# Side-chain swaps in an antibody Fv against a MarR family regulator

The target is a MarR family transcriptional regulator from Cytophagia.

Target sequence: MSDEEFDVMDELYFVQPFDYLIEELEMTASELKEVLRGLLKRGWIKCFYNMNDEVFEDQLDFENAFQDYYYLATKTGLLAHNGR

Starting Fv, with the heavy and light chains each numbered sequentially: VH: QVQLVQSGAEVKKPGASVKVSCKASGYTFTNYIMNWVRQAPRQGLEWMGMIDPKYGGTRYAQKFKDRVTMTRDTSTSTVYMELSSLRSEDTAVYYCARLLYHFLKKSGDYWGQGTLVTVSS VL: DIVMTQTPLSLSVTPGQPASISCRSSESLDESDGNSFLYWYLHKPGQPPQLLIYLISNRYSGVPDRFSGSGSGTDFTLKISRVEAEDVGVYYCMQMVNMTITFGGGTKVEIK

Every complex described here is a computed model, and every binding outcome is a prediction drawn from those models, not a measurement.

1. What does heavy D52S do to the starting design? It is predicted to impair binding. Heavy Asp52, in CDR-H2, rests against target Met51 and Tyr70 and hydrogen-bonds to the tyrosine. Serine may be too short to do the same, but the mutant cannot be placed reliably on the target, so its contacts are unknown. The starting design remains the incumbent.

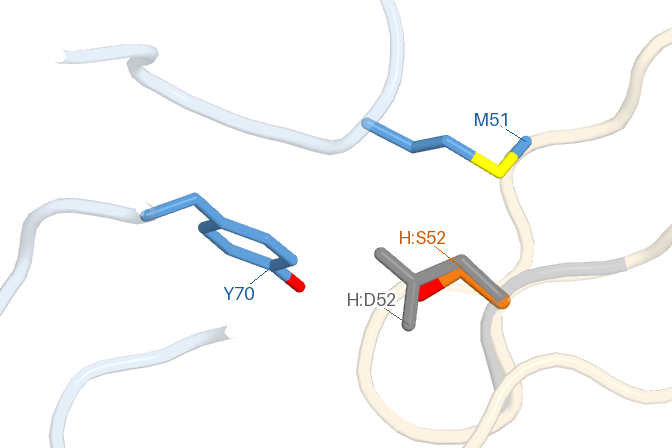
Heavy D52S is overlaid on the earlier design's pose near target Met51 and Tyr70, with the old side chain gray, the new one orange and target residues blue. The close-ups each come from a single predicted structure, whose polar contacts are dashed; the text follows the consensus of the predictions, so the two can differ.

2. How does heavy L104S, in CDR-H3, fare? Predicted affinity increases, and this mutant becomes the incumbent. Leucine has no consistent partner, whereas serine hydrogen-bonds to target Glu11 and Glu24. A small hydroxyl donor probably suits these carboxylates well enough to outweigh a lost bond between the heavy Thr58 backbone and target Asn52.

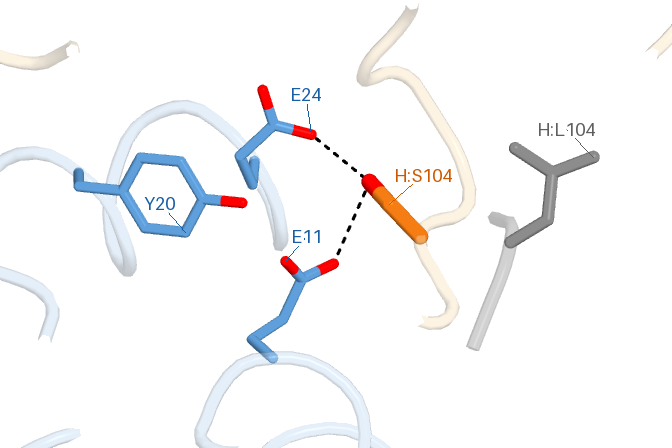
Heavy L104S is shown with target Glu11, Tyr20 and Glu24.

3. What follows from heavy N31G, in CDR-H1? The mutant ranks about level with the incumbent, which stays. Asparagine lies against target Asp19 and Tyr20 and hydrogen-bonds to Glu23 and the Asp19 backbone. Glycine only grazes this patch, and heavy His102 also loses contacts. Gains elsewhere may compensate, including hydrogen bonds from heavy Thr30 to target Asp19 and from heavy Lys54 to the target Gln67 backbone.

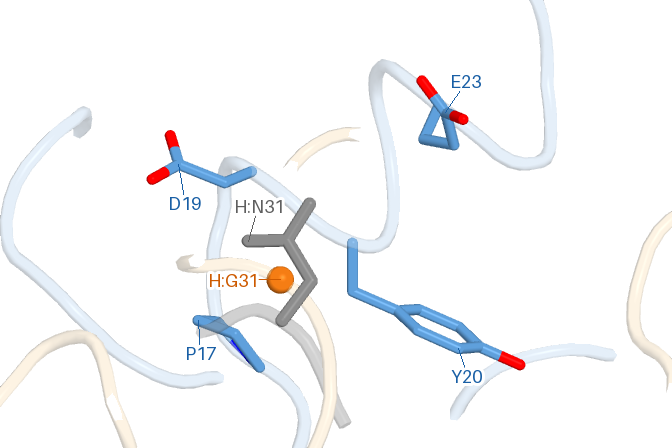
Heavy N31G is shown with target Pro17, Asp19, Tyr20 and Glu23.

4. What is the effect of heavy H102G, in CDR-H3? It is predicted to improve binding greatly and is carried forward. Histidine hydrogen-bonds to target Glu11 and Tyr20 and presses against Glu11 and Tyr13, while glycine merely brushes Asp10 and Tyr13. However, neighboring heavy Phe103 gains a backbone-to-backbone hydrogen bond with target Asp10, suggesting that removing the side chain lets the loop settle better. The heavy Thr58 bond to target Asn52 also returns, and the light Glu31 backbone bonds to target Lys75.

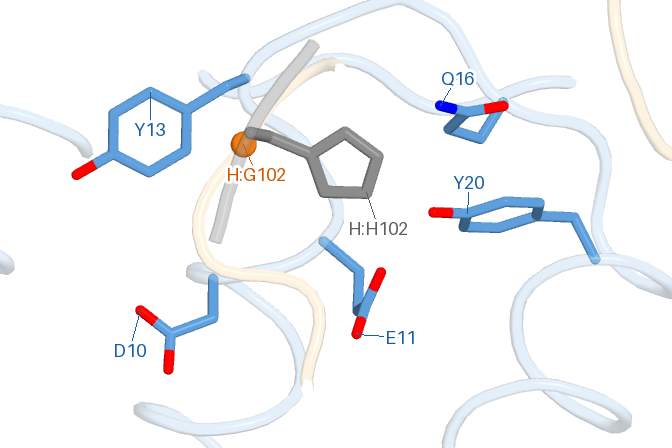
Heavy H102G appears among target Asp10, Glu11, Tyr13, Gln16 and Tyr20.

5. What happens when heavy Y101F is paired with light N35L? Predicted affinity is essentially unchanged, and neither swap is kept. Either ring at heavy 101 meets target Phe14, and the CDR-L1 leucine adds target Leu72 to the asparagine's contacts with Tyr13 and Leu78. Among other shifts, heavy Tyr55 trades packing against target Tyr70 for a hydrogen bond to Asn52. The effects of the two swaps cannot be separated.

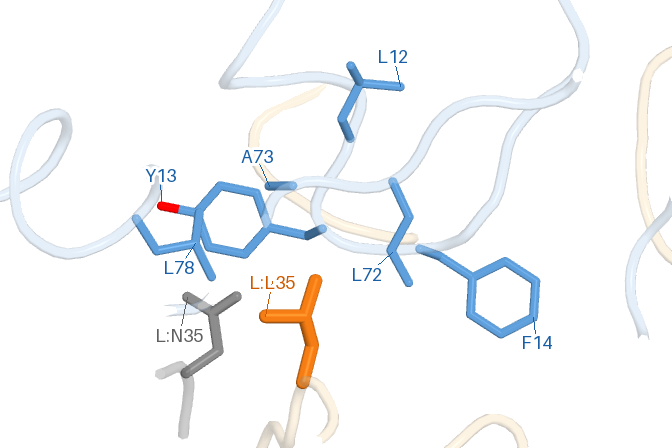
Light N35L is shown near target Tyr13, Leu72 and Leu78, with the old binder overlaid on the new pose.

6. How do heavy Y55N and light M96V perform together? The mutant ranks better and becomes the incumbent. In CDR-H2, asparagine hydrogen-bonds to target Tyr70, against which the tyrosine had packed. In CDR-L3, valine preserves methionine's nonpolar contact with target Phe14. Heavy Lys54 also comes to rest on target Pro17. The new hydrogen bond may help, but neither swap can take the credit alone.

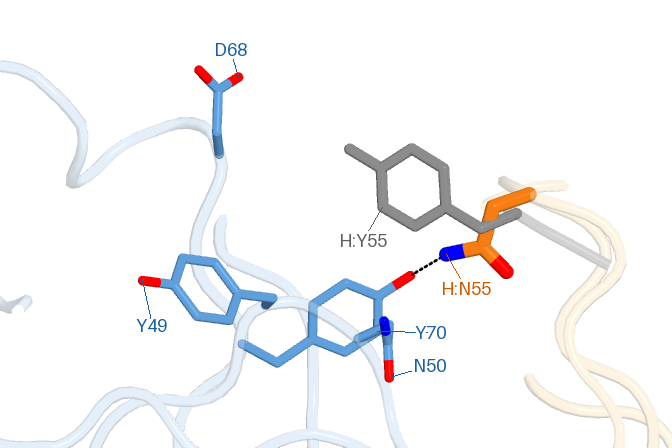
Heavy Y55N is shown with target Tyr49, Asn50, Asp68 and Tyr70.

7. What does heavy N31H do? Predicted affinity decreases, so asparagine stays. Histidine still touches target Asp19 and bonds to Glu23, but gives up Tyr20 and the Asp19 backbone bond. Backbone bonds from heavy Lys105 and Lys106 to target Glu11 and Glu24 also disappear. Since glycine is tolerated here in an earlier incumbent, the cost may come from fitting in a bulkier ring.

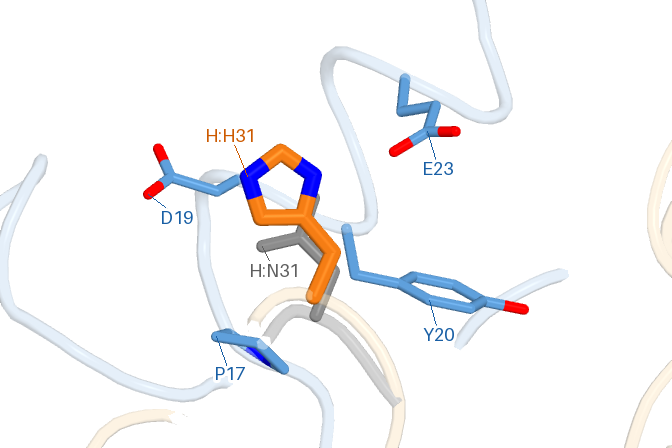
Heavy N31H appears beside target Pro17, Asp19, Tyr20 and Glu23.

8. How does light V96L compare with the incumbent? It ranks about the same, and valine is retained. Both side chains sit against target Phe14, so leucine's extra carbon seems to add little to this hydrophobic contact.

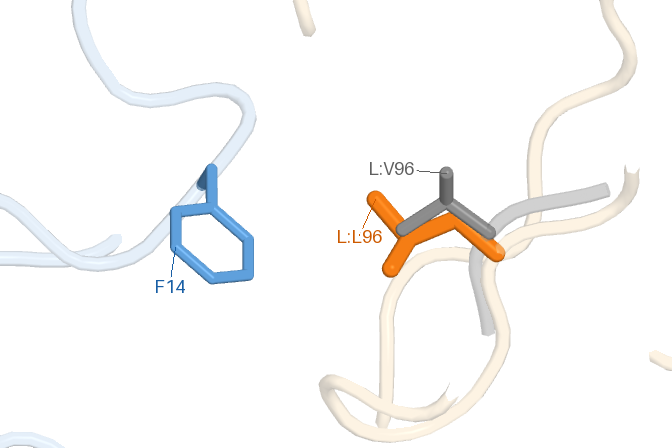
Light V96L is shown with target Phe14.

9. What comes of heavy S104N? The swap is predicted to impair binding and is dropped. Serine bridges target Glu11 and Glu24, whereas asparagine engages only Glu11, through packing and through side-chain and backbone hydrogen bonds. Taken with the earlier leucine, this suggests that the position favors a compact donor able to reach both acids.

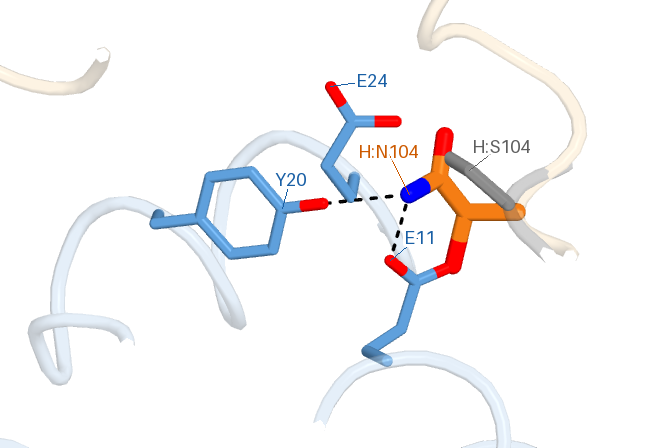
Heavy S104N is shown with target Glu11, Tyr20 and Glu24.

10. Where does light S32D, in CDR-L1, rank? It is about even with the incumbent and is not adopted. Serine only skims target Lys75, and aspartate makes no lasting contact despite its complementary charge. The position appears to be peripheral.

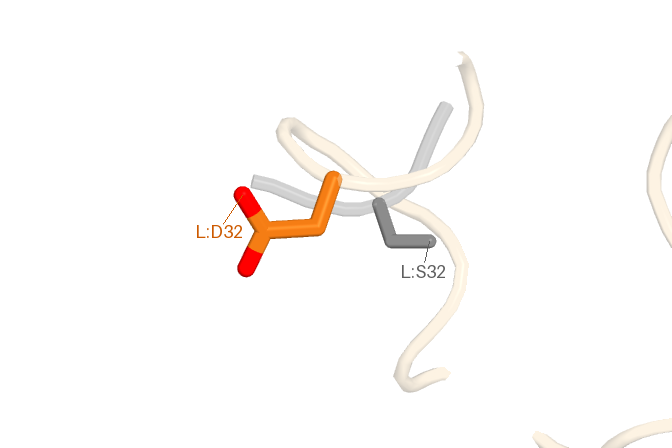
Light S32D is shown with no target residue close enough to draw.

11. What do heavy K105R and S107N do together in CDR-H3? Predicted affinity holds steady, and the incumbent stays. Like lysine, arginine forms a salt bridge with target Asp7 and bonds through its backbone to Glu11, though the packing against Asp7 is lost. Asparagine keeps serine's backbone bond to target Glu24 and adds a hydrogen bond to Tyr20, with no evident net benefit to the pair.

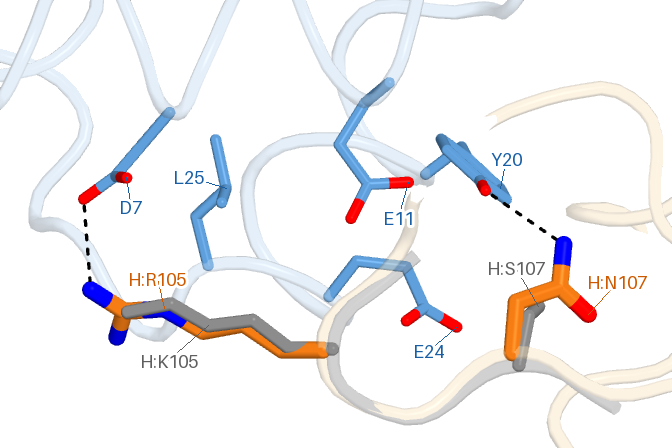
Heavy K105R and S107N appear with target Asp7, Glu11, Tyr20, Glu24 and Leu25.

12. How does heavy G102L fare? It ranks far worse, and glycine stays. Leucine makes fuller contact with target Tyr13 than glycine does, but three nearby hydrogen bonds vanish: heavy Phe103 to target Asp10, and both heavy Ser104 and the heavy Lys106 backbone to target Glu24. As with histidine, bulk here probably keeps the loop from seating well.

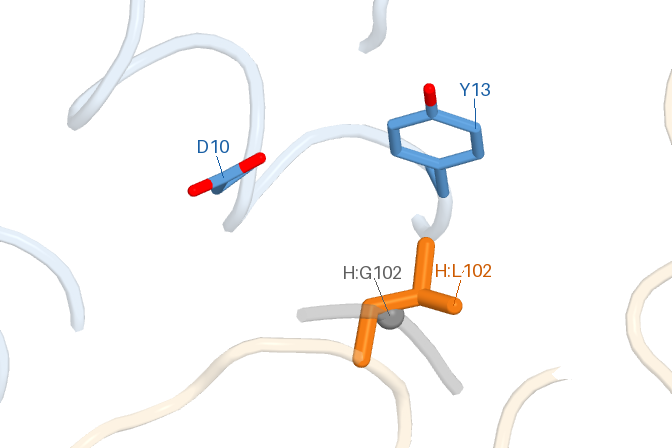
Heavy G102L is shown with target Asp10 and Tyr13.

13. What does heavy K105R do alone? It leaves predicted binding much the same and is not kept. Packing against target Asp7 again goes, while the salt bridge and the backbone bond to target Glu11 persist. Either positive side chain seems to serve.

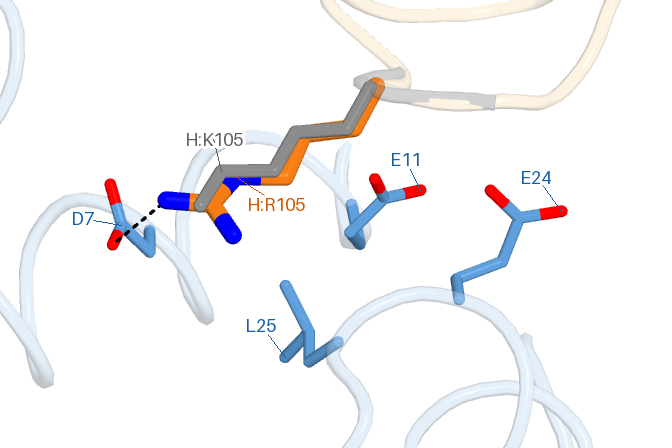
Heavy K105R appears beside target Asp7, Glu11, Glu24 and Leu25.

14. What is the result of heavy F103Y? The mutant ranks alongside the incumbent without replacing it. Both rings lie against target Asp10 and Tyr13, and the backbone bond with Asp10 survives. Heavy Lys105 and Lys106 lose their backbone bonds to target Glu11 and Glu24, apparently at little cost.

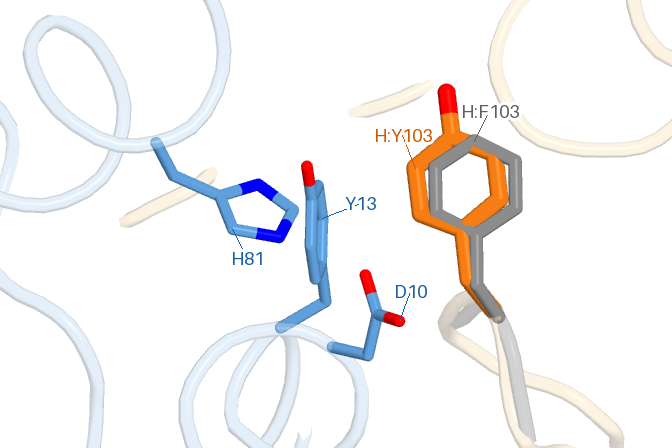
Heavy F103Y is shown with target Asp10, Tyr13 and His81.

15. What happens with heavy F103T? Predicted affinity decreases, and phenylalanine stays. Threonine hydrogen-bonds to target Asp10 but loses the backbone-to-backbone bond and the packing against Asp10 and Tyr13. The two lysine backbone bonds go, as with tyrosine, and so does the salt bridge from heavy Lys105 to target Asp7. The comparison suggests that an aromatic ring helps anchor the loop.

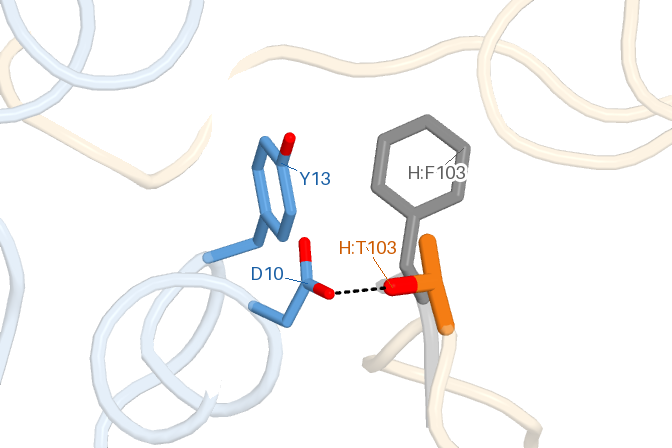
Heavy F103T is shown with target Asp10 and Tyr13.

The best design overall is mutant 6, carrying heavy Y55N, H102G and L104S with light M96V. It ranks far better than the start, and its interface is predicted with confidence.

Its sequence: VH: QVQLVQSGAEVKKPGASVKVSCKASGYTFTNYIMNWVRQAPRQGLEWMGMIDPKNGGTRYAQKFKDRVTMTRDTSTSTVYMELSSLRSEDTAVYYCARLLYGFSKKSGDYWGQGTLVTVSS VL: DIVMTQTPLSLSVTPGQPASISCRSSESLDESDGNSFLYWYLHKPGQPPQLLIYLISNRYSGVPDRFSGSGSGTDFTLKISRVEAEDVGVYYCMQVVNMTITFGGGTKVEIK

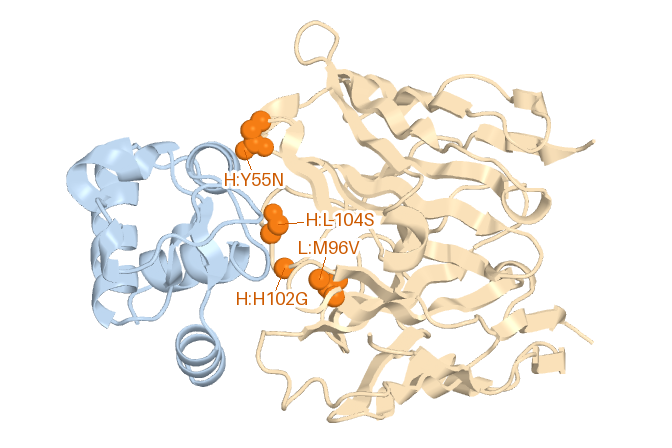
The whole final complex shows the target in pale blue, the binder in pale orange and the side chains that differ from the start as orange spheres.

Against this target, the predictions favor a heavy CDR-H3 that fits closely along the acidic surface formed by target Asp7, Asp10, Glu11 and Glu24. That means glycine at heavy 102, an aromatic ring at 103 against target Tyr13, and serine at 104 between the two glutamates. Lysine or arginine at heavy 105 pairs with target Asp7, while heavy Lys106 pairs with target Glu26.

Elsewhere, the favored models cover target Phe14 and Met51 with nonpolar side chains, including heavy Ile33, heavy Met50 and light Met99. Valine and leucine serve about equally at light 96. Heavy Asp52 and Asn55 hydrogen-bond to target Tyr70, although the gain with Asn55 is seen only alongside light Val96. Heavy Asn31 engages target Asp19, Tyr20 and Glu23, with glycine tolerated in its place.

On the heavy chain, the predictions argue most strongly against bulk at 102, and also against histidine at 31, serine at 52, threonine at 103, and leucine or asparagine at 104. They favor side chains that let their neighbors bond well, even when those side chains touch little of the target themselves.